Side-chain substitutions in a minibinder against nicotinate-nucleotide adenylyltransferase

The target was nicotinate-nucleotide adenylyltransferase from Bacteroidota.

Target sequence: MKNVMLGLCLLGLTSLAFAQTTPQNGNDSDVEEVQLTGVTISPLNLSYLNKVQDPHTPEEVVQLENTAARYDIKRSDVFDGSFEAYEVIFEQTDGGIVATYDREGKITSSLERFKNVALPVHIREMVYLKHPGWTITKDAYIVSYYEDLEEVQKIYKLQLKKGKQKKTLKCDSEGNML

Starting binder sequence: DEEEKKRAKKVKEFVKELKKEYPDAKISVYREGDGVAIEVTRPEDPDTLRIILRMIDKNGNPYPVPPEEFLEEILKSQ

Co-folded model of the target and the binder:
């Protein structure tokens, strides 16, 4: 488990490339411009991205995580150090991130919640195989990050329906039932 | 006061970075609870990104939100 998390963090840099499931899945096909424009990742927050992102992270989650990781808050020299942290809440219709930044703009913790994400294929396949006849009707994706912990908690909550019957499942990002 | 101006300057810097990220967006800045709310509405996307910024002191408490007139100046200078 812990080695998998560390490996995902290291692969996170390479996983940004893997998260593009086609040769730059960009229908733009002009690879050299689309991949680099509009997104600047602070070196301070590569460790955050390496832990929260993996090859299966849904695209809309990736986009908001990248927004949170940008280094865009400058420390003011005229303020006598009374700022210890910044709490920033990023909200969208179907998701949000609450992130705490230190004085240099490094993310020290975050909590993410997204509804109705595009579920990774291996999770949908697991449900199909282990719960035949059940259909996924709702999902939620939850991520808890703390910079001083080796592991990042990533949970999918799934609501299944079969006729009038409903049940809820939880699994990790690898598809293991919890 | 001077600390309120510093906090407003931090909000301005954050809005400036958001404008780089979303150059065609309409941005609104206003007070909300213990924070400053920043709404980013892109013309092609009905989903509004809402960001609430709170500056935290050494005791874990949010600093007071800058006065409305300082927040209004942020948008005028952008």
């Amino acid at each position: 488990m812990k080695n998998v998390m560390l490996g995902l963090c290291l692969l996170g840099l390479t996983s940004l490339a893997f998260a593009q499931t086609t040769p730059q899945n960009g229908n733009d096909s002009d690879v050299e411009e689309v991949q680099l424009t509009g997104v600047t990742i602070s070196p301070l927050n590569l460790s955050y991205l390496n832990k929260v992102q993996d090859p299966h992270t849904p695209e809309e989650v990736v986009q908001l995580e990248n927004t949170a990781a940008r280094y865009d808050i400058k420390r003011s020299d005229v303020f006598d150090g009374s700022f210890e942290a910044y709490e920033v809440i990023f909200e969208q219709t179907d998701g949000g991130i609450v992130a705490t930044y230190d004085r240099e703009g490094k993310i020290t913790s975050s909590l993410e919640r997204f509804k109705n994400v595009a579920l990774p294929v291996h999770i949908r396949e697991m449900v199909y195989l282990k719960h035949p006849g059940w259909t996924i009707t709702k999902d939620a994706y939850i991520v808890s990050y703390y910079e001083d912990l080796e592991e990042v908690q990533k949970i999918y909550k799934l609501q299944l329906k079969k006729g009038k019957q409903k049940k809820t499942l939880k699994c990790d990002s690898e598809g293991n039932m919890l | 006061d001077e600390e309120e101006k510093k906090r407003a300057k931090k909000v301005k810097e954050f809005v400036k970075e958001l404008k780089k990220e979303y150059p065609d967006a309409k941005i609104s800045v206003y007070r909300e609870g213990d924070g400053v709310a920043i709404e980013v509405t892109r013309p092609e996307d009905p989903d509004t990104l809402r960001i609430i910024l709170r500056m935290i002191d050494k005791n874990g408490n949010p600093y007071p939100v800058p006065p409305e007139e300082f927040l209004e100046e942020i948008l005028k200078s952008q």

All structures and binding changes described here were predicted computationally, not measured in the laboratory.

The first mutant carried L49D and M55F, which together were predicted to hurt binding. In the starting binder, which remained the baseline, these third-strand residues lay against the target, L49 beside Q92 and M55 beside F83 and Y86. The mutant could not be placed reliably, so its contacts offered no explanation and neither substitution could be singled out.

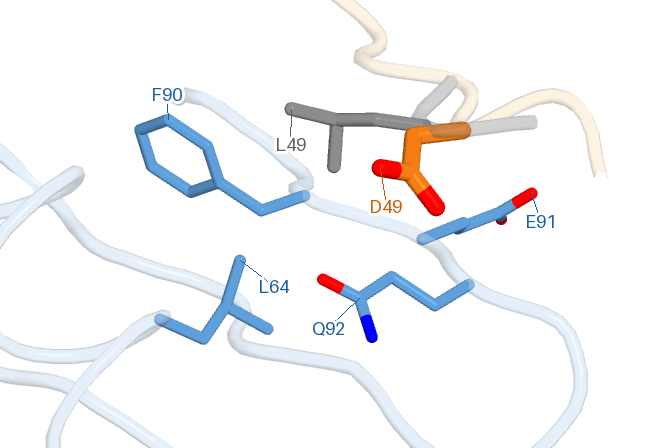
L49D overlaid on the earlier pose near target L64, F90, E91 and Q92, with the old side chain gray, the new one orange and target residues blue. In every panel, a dashed line is a polar contact in that particular model; a bond that most other predictions lack is treated as absent in the text.

The binder was next changed by K6A, with no net effect on predicted binding. K6, in the first helix, had rested against target F79, whereas alanine only grazed V78. The lysine contact seemed dispensable at this stage, and the baseline was unchanged.

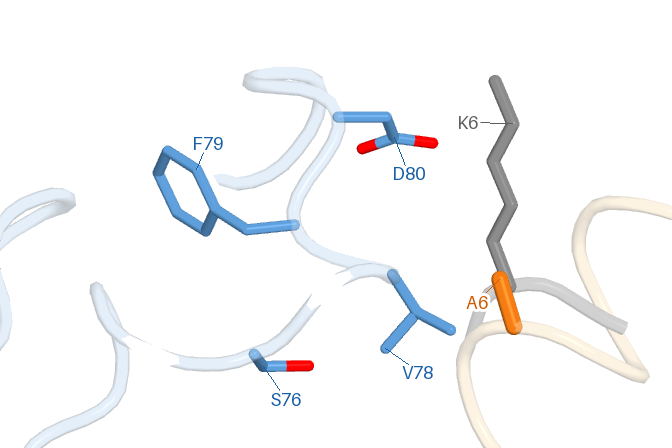
K6A beside target S76, V78, F79 and D80.

The E21Q mutant appeared in the model to bind more strongly than the baseline, and replaced it. At this first-helix position, glutamine kept the contact with target R70 but gave up the salt bridge, while binder E13 came near the like-charged target D77. These contacts did not explain the gain, although they suggested that the salt bridge was unnecessary.

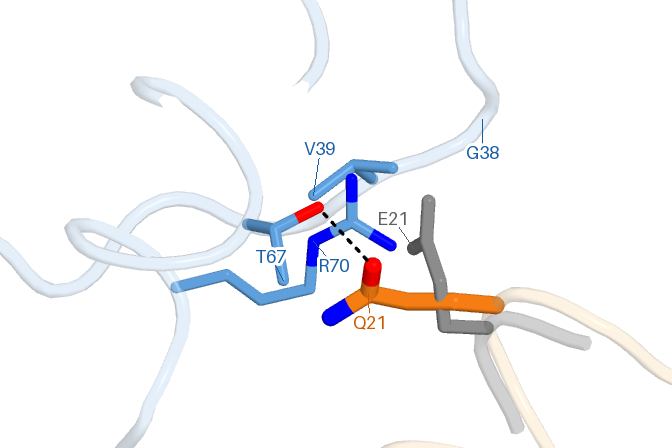
E21Q beside target T67 and R70.

Together, K10F, E17Q and T41V were predicted to enhance affinity, and all were carried forward. In the first helix, K10 had contacted target I73, V78 and Y86; phenylalanine kept these and added F79 and F83, plausibly suiting so hydrophobic a patch better than a charged residue. Unlike E17, Q17 engaged the target, meeting Y71 and hydrogen bonding to the D72 backbone. Position 41, in the second strand, made no lasting contact in either form. Binder F14 and L18 also gained contacts with target I73 and Y71, respectively, but no single substitution could be credited.

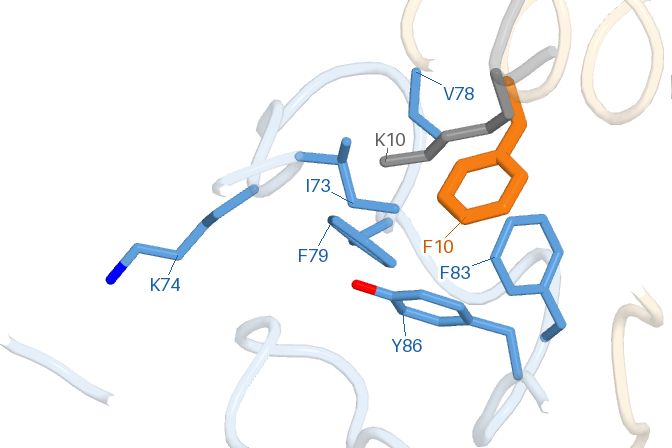
K10F among target I73, V78, F79, F83 and Y86.

The predicted effect of L49W, judged against the new baseline, was a reduction in binding. Leucine had lightly brushed target L64, E91 and Q92. Tryptophan leaned against T67 instead, and binder D47 lost its hydrogen bond to the target T93 backbone. The large ring may have unsettled this end of the strand, and leucine was retained.

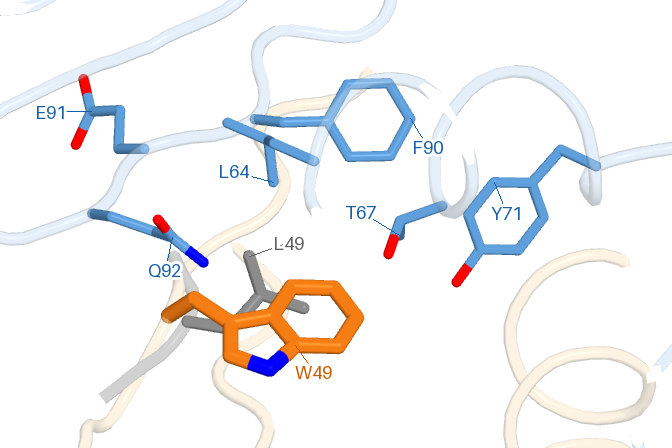
L49W near target L64, T67, F90 and Q92.

Y22F was predicted to help binding and entered the baseline. The tyrosine, in the loop after the first helix, had only skimmed target T67 and Y71, whereas phenylalanine settled against T67. Removing the hydroxyl may have let the ring sit closer to the target helix. Elsewhere, binder R7 gained a hydrogen bond to the target S82 backbone, although Q21 lost its bond to target Y71.

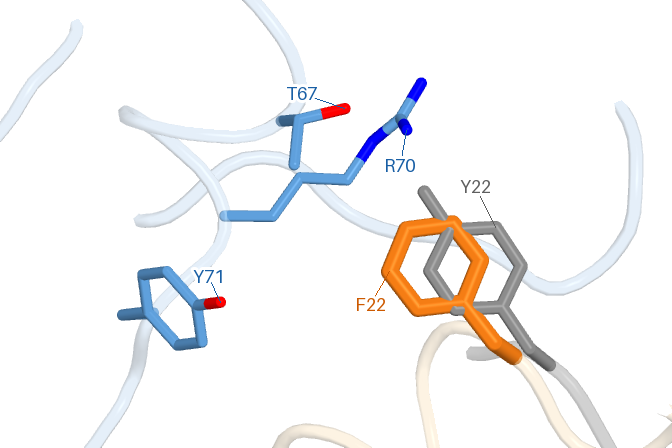
Y22F beside target T67, R70 and Y71.

Changing the binder by K6L and L49P impaired predicted binding, and neither was kept. K6 had by then formed a salt bridge with target D80, which leucine, lying against V78 and S82, could not make. P49 met target L64 and F90 more closely than leucine had, but proline lacks a backbone amide hydrogen and may have distorted the strand. Either substitution could have been responsible.

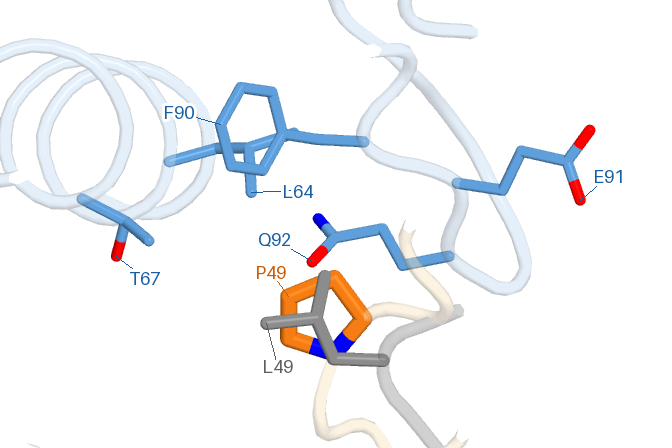
L49P near target L64, T67, F90 and Q92.

The R54F mutant seemed in the model to bind less strongly than the baseline and was set aside. This third-strand position kept its backbone hydrogen bond with target E87, but traded the salt bridge to that residue for a contact with I89. The hydrophobic contact apparently did not make up for the charge pair.

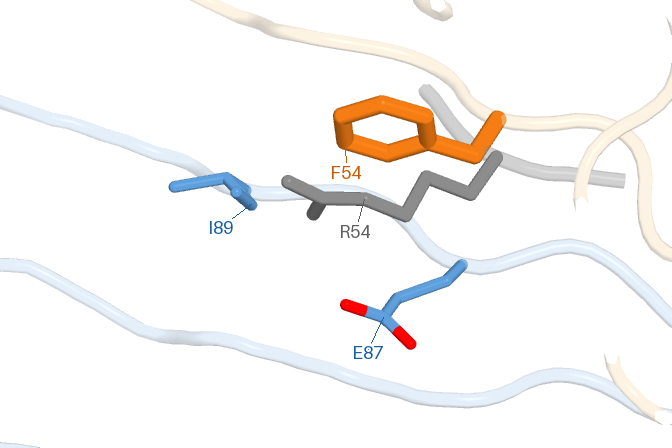
R54F beside target E87 and I89.

L49R was predicted to be strongly affinity-reducing and was also discarded. Leucine had made light contact with target L64, T67, F90, E91 and Q92, whereas arginine reached only E91 and Q92, and loosely. A long, charged side chain probably suited this partly hydrophobic site poorly, even with a glutamate nearby.

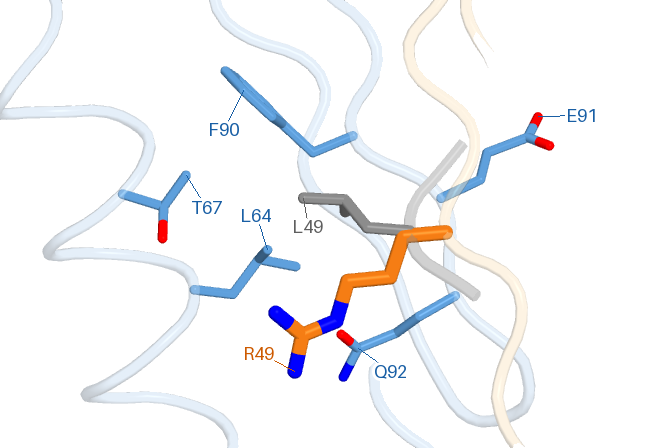
L49R near target L64, F90, E91 and Q92.

Relative to the baseline, the computed effect of D57K was a reduction in binding, so aspartate stayed. In the loop after the third strand, D57 had only grazed target E84, and lysine grazed S82 and E84 without forming a salt bridge. Binder R7 lost its contacts with target S82 and F83, hinting at an indirect disturbance.

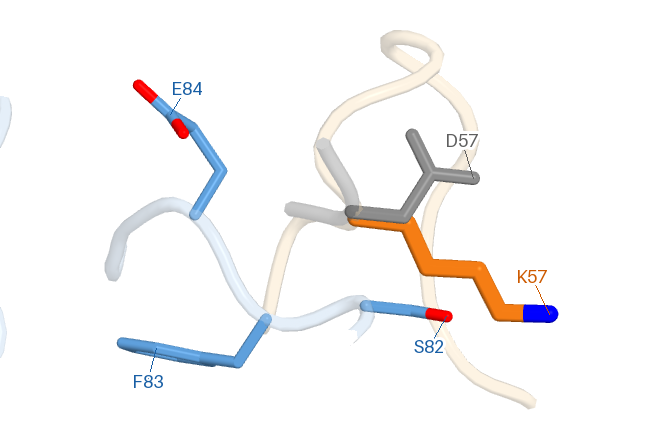
D57K near target S82, F83 and E84.

R7Q was predicted to hurt binding and was not adopted. From the first helix, arginine had hydrogen bonded to the target S82 backbone and lain against F83. The shorter, neutral glutamine made no persistent target contact, suggesting that the reach of arginine mattered here.

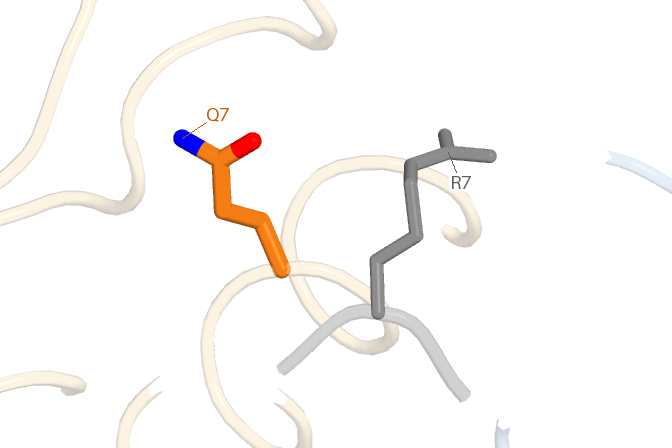
R7Q with the old binder overlaid on the new pose, and no target residue close enough to be drawn.

The binder was then changed by Y63W, and a large predicted impairment followed, leaving the baseline in place. This loop tyrosine had rested on target F83. Tryptophan contacted both S82 and F83, but binder R7 lost its hold on those same residues. The larger ring may have crowded out the arginine.

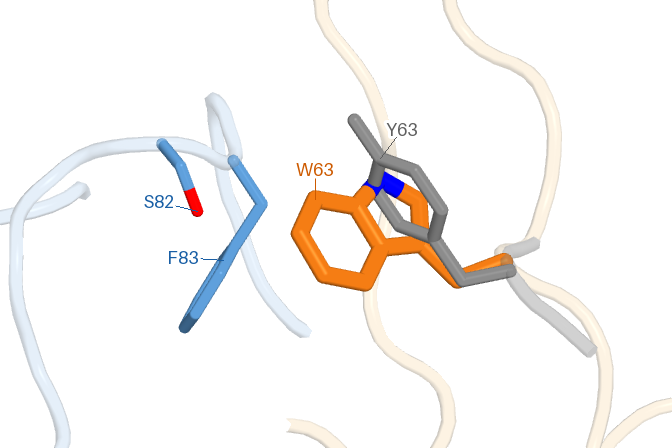
Y63W beside target S82 and F83.

A mutant combining K9E, K12R and R54F appeared in the model to bind less strongly than the baseline and was dropped. In the first helix, K9 had formed a salt bridge with target D77, whereas E9 merely brushed V78; position 12 had no stable contact before or after. F54 lay against target E87 and I89 without the salt bridge. Since R54F had been unfavorable alone, it could have accounted for the decline.

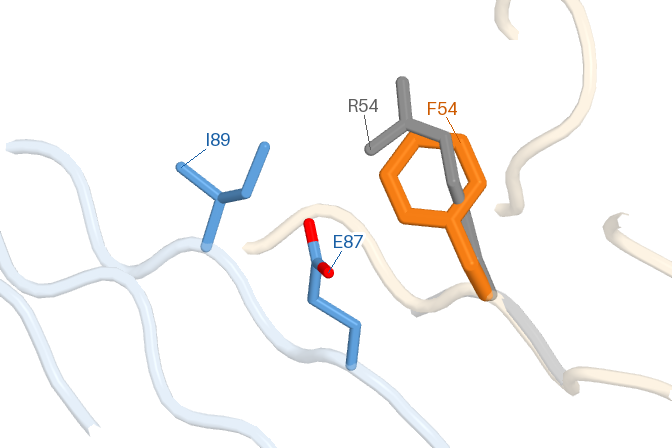
R54F, within the combined mutant, beside target E87 and I89.

K9E paired with E39D was predicted to enhance affinity, and this mutant became the baseline. E9 again gave up the salt bridge to target D77 and only skimmed F79, while position 39, in the second strand, stayed away from the target. Binder E13 gained contact with target I73, and K6 lost its salt bridge to D80. The contacts did not readily explain the improvement, and neither substitution was tested alone.

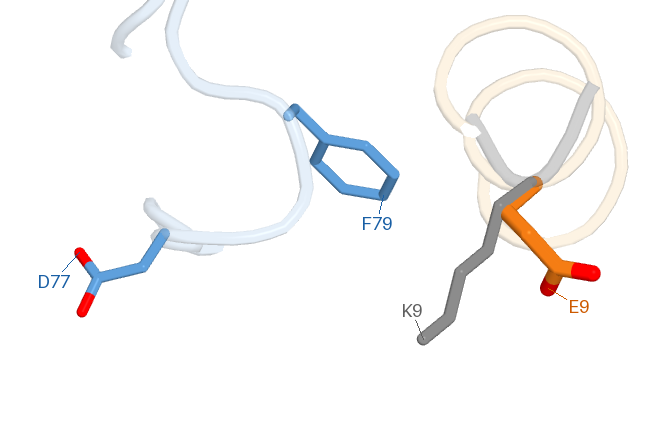
K9E near target D77 and F79.

The predicted effect of F14V, L53F and R54Q was a large reduction in binding, and none was retained. F14, in the first helix, had spanned target Y71, I73 and V88, whereas the smaller valine scarcely reached Y71. On the third strand, F53 met target V88 where leucine had met Y86, and Q54 kept the backbone bond to E87 but not the salt bridge. Lost hydrophobic contact and lost charge pairing were both plausible causes.

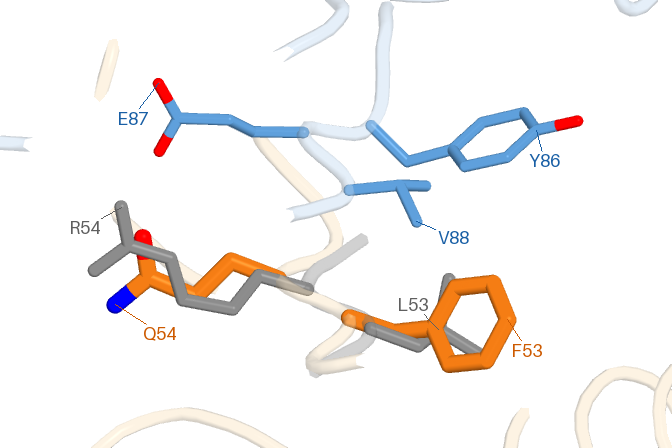
R54Q and L53F near target Y86, E87 and V88, with the old binder overlaid on the new pose.

D57E was predicted to hurt binding severely and was rejected. The faint contact with target E84 shifted to S82 and F83, while binder E3, K6 and R7 all lost interactions with target S82. Because lysine and glutamate both fared poorly despite their opposite charges, the short aspartate may have been needed to shape this loop.

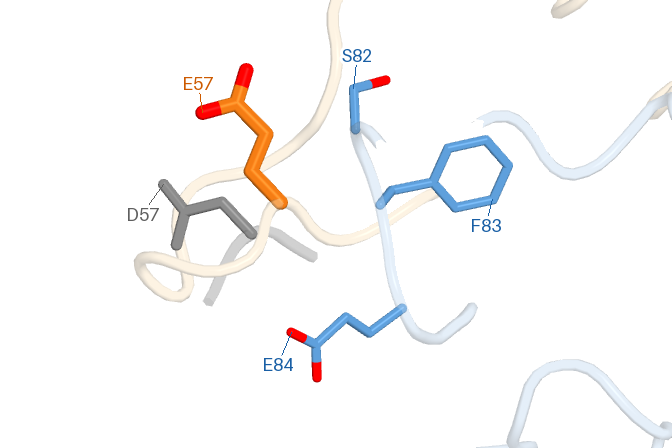
D57E near target S82, F83 and E84.

The best design overall carried K9E, K10F, E17Q, E21Q, Y22F, E39D and T41V. It was predicted to bind far better than the starting binder, through a confidently modelled interface.

Final binder sequence: DEEEKKRAEFVKEFVKQLKKQFPDAKISVYREGDGVAIDVVRPEDPDTLRIILRMIDKNGNPYPVPPEEFLEEILKSQ

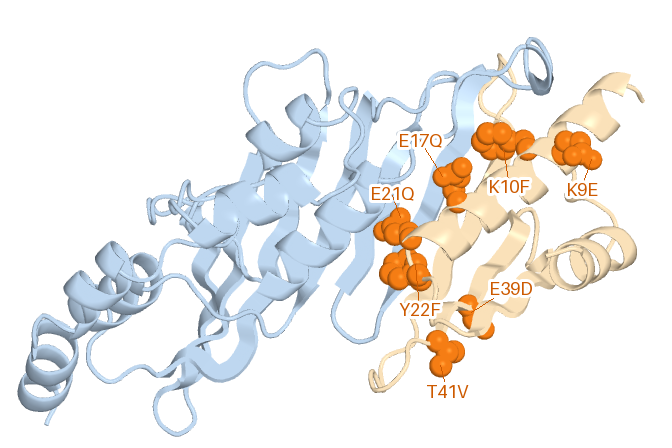
The final complex, with the target pale blue, the binder pale orange and side chains differing from the start as orange spheres.

Overall, the predictions favored a binder whose third strand paired, through the backbones of R50, I52, R54 and I56, with the target stretch from E84 to E91, with arginine at 54 opposite target E87. Alongside it, they favored aromatic residues at binder positions 10 and 14 over the hydrophobic target surface of Y71, I73, F79, F83, Y86 and V88, although neither position was varied alone. Near target T67 and R70, neutral Q21 and hydroxyl-free F22 were preferred. Around target S82 and F83, the models favored keeping binder R7, D57 and Y63, and disfavored a shorter side chain at 7 or larger ones at 57 and 63. Position 49, beside target F90, fared best as leucine, with tryptophan and arginine unfavorable alone, and aspartate and proline unfavorable in combinations. Salt bridges to target R70, D77 and D80 appeared expendable, whereas every mutant lacking the one to E87 was predicted to bind more weakly.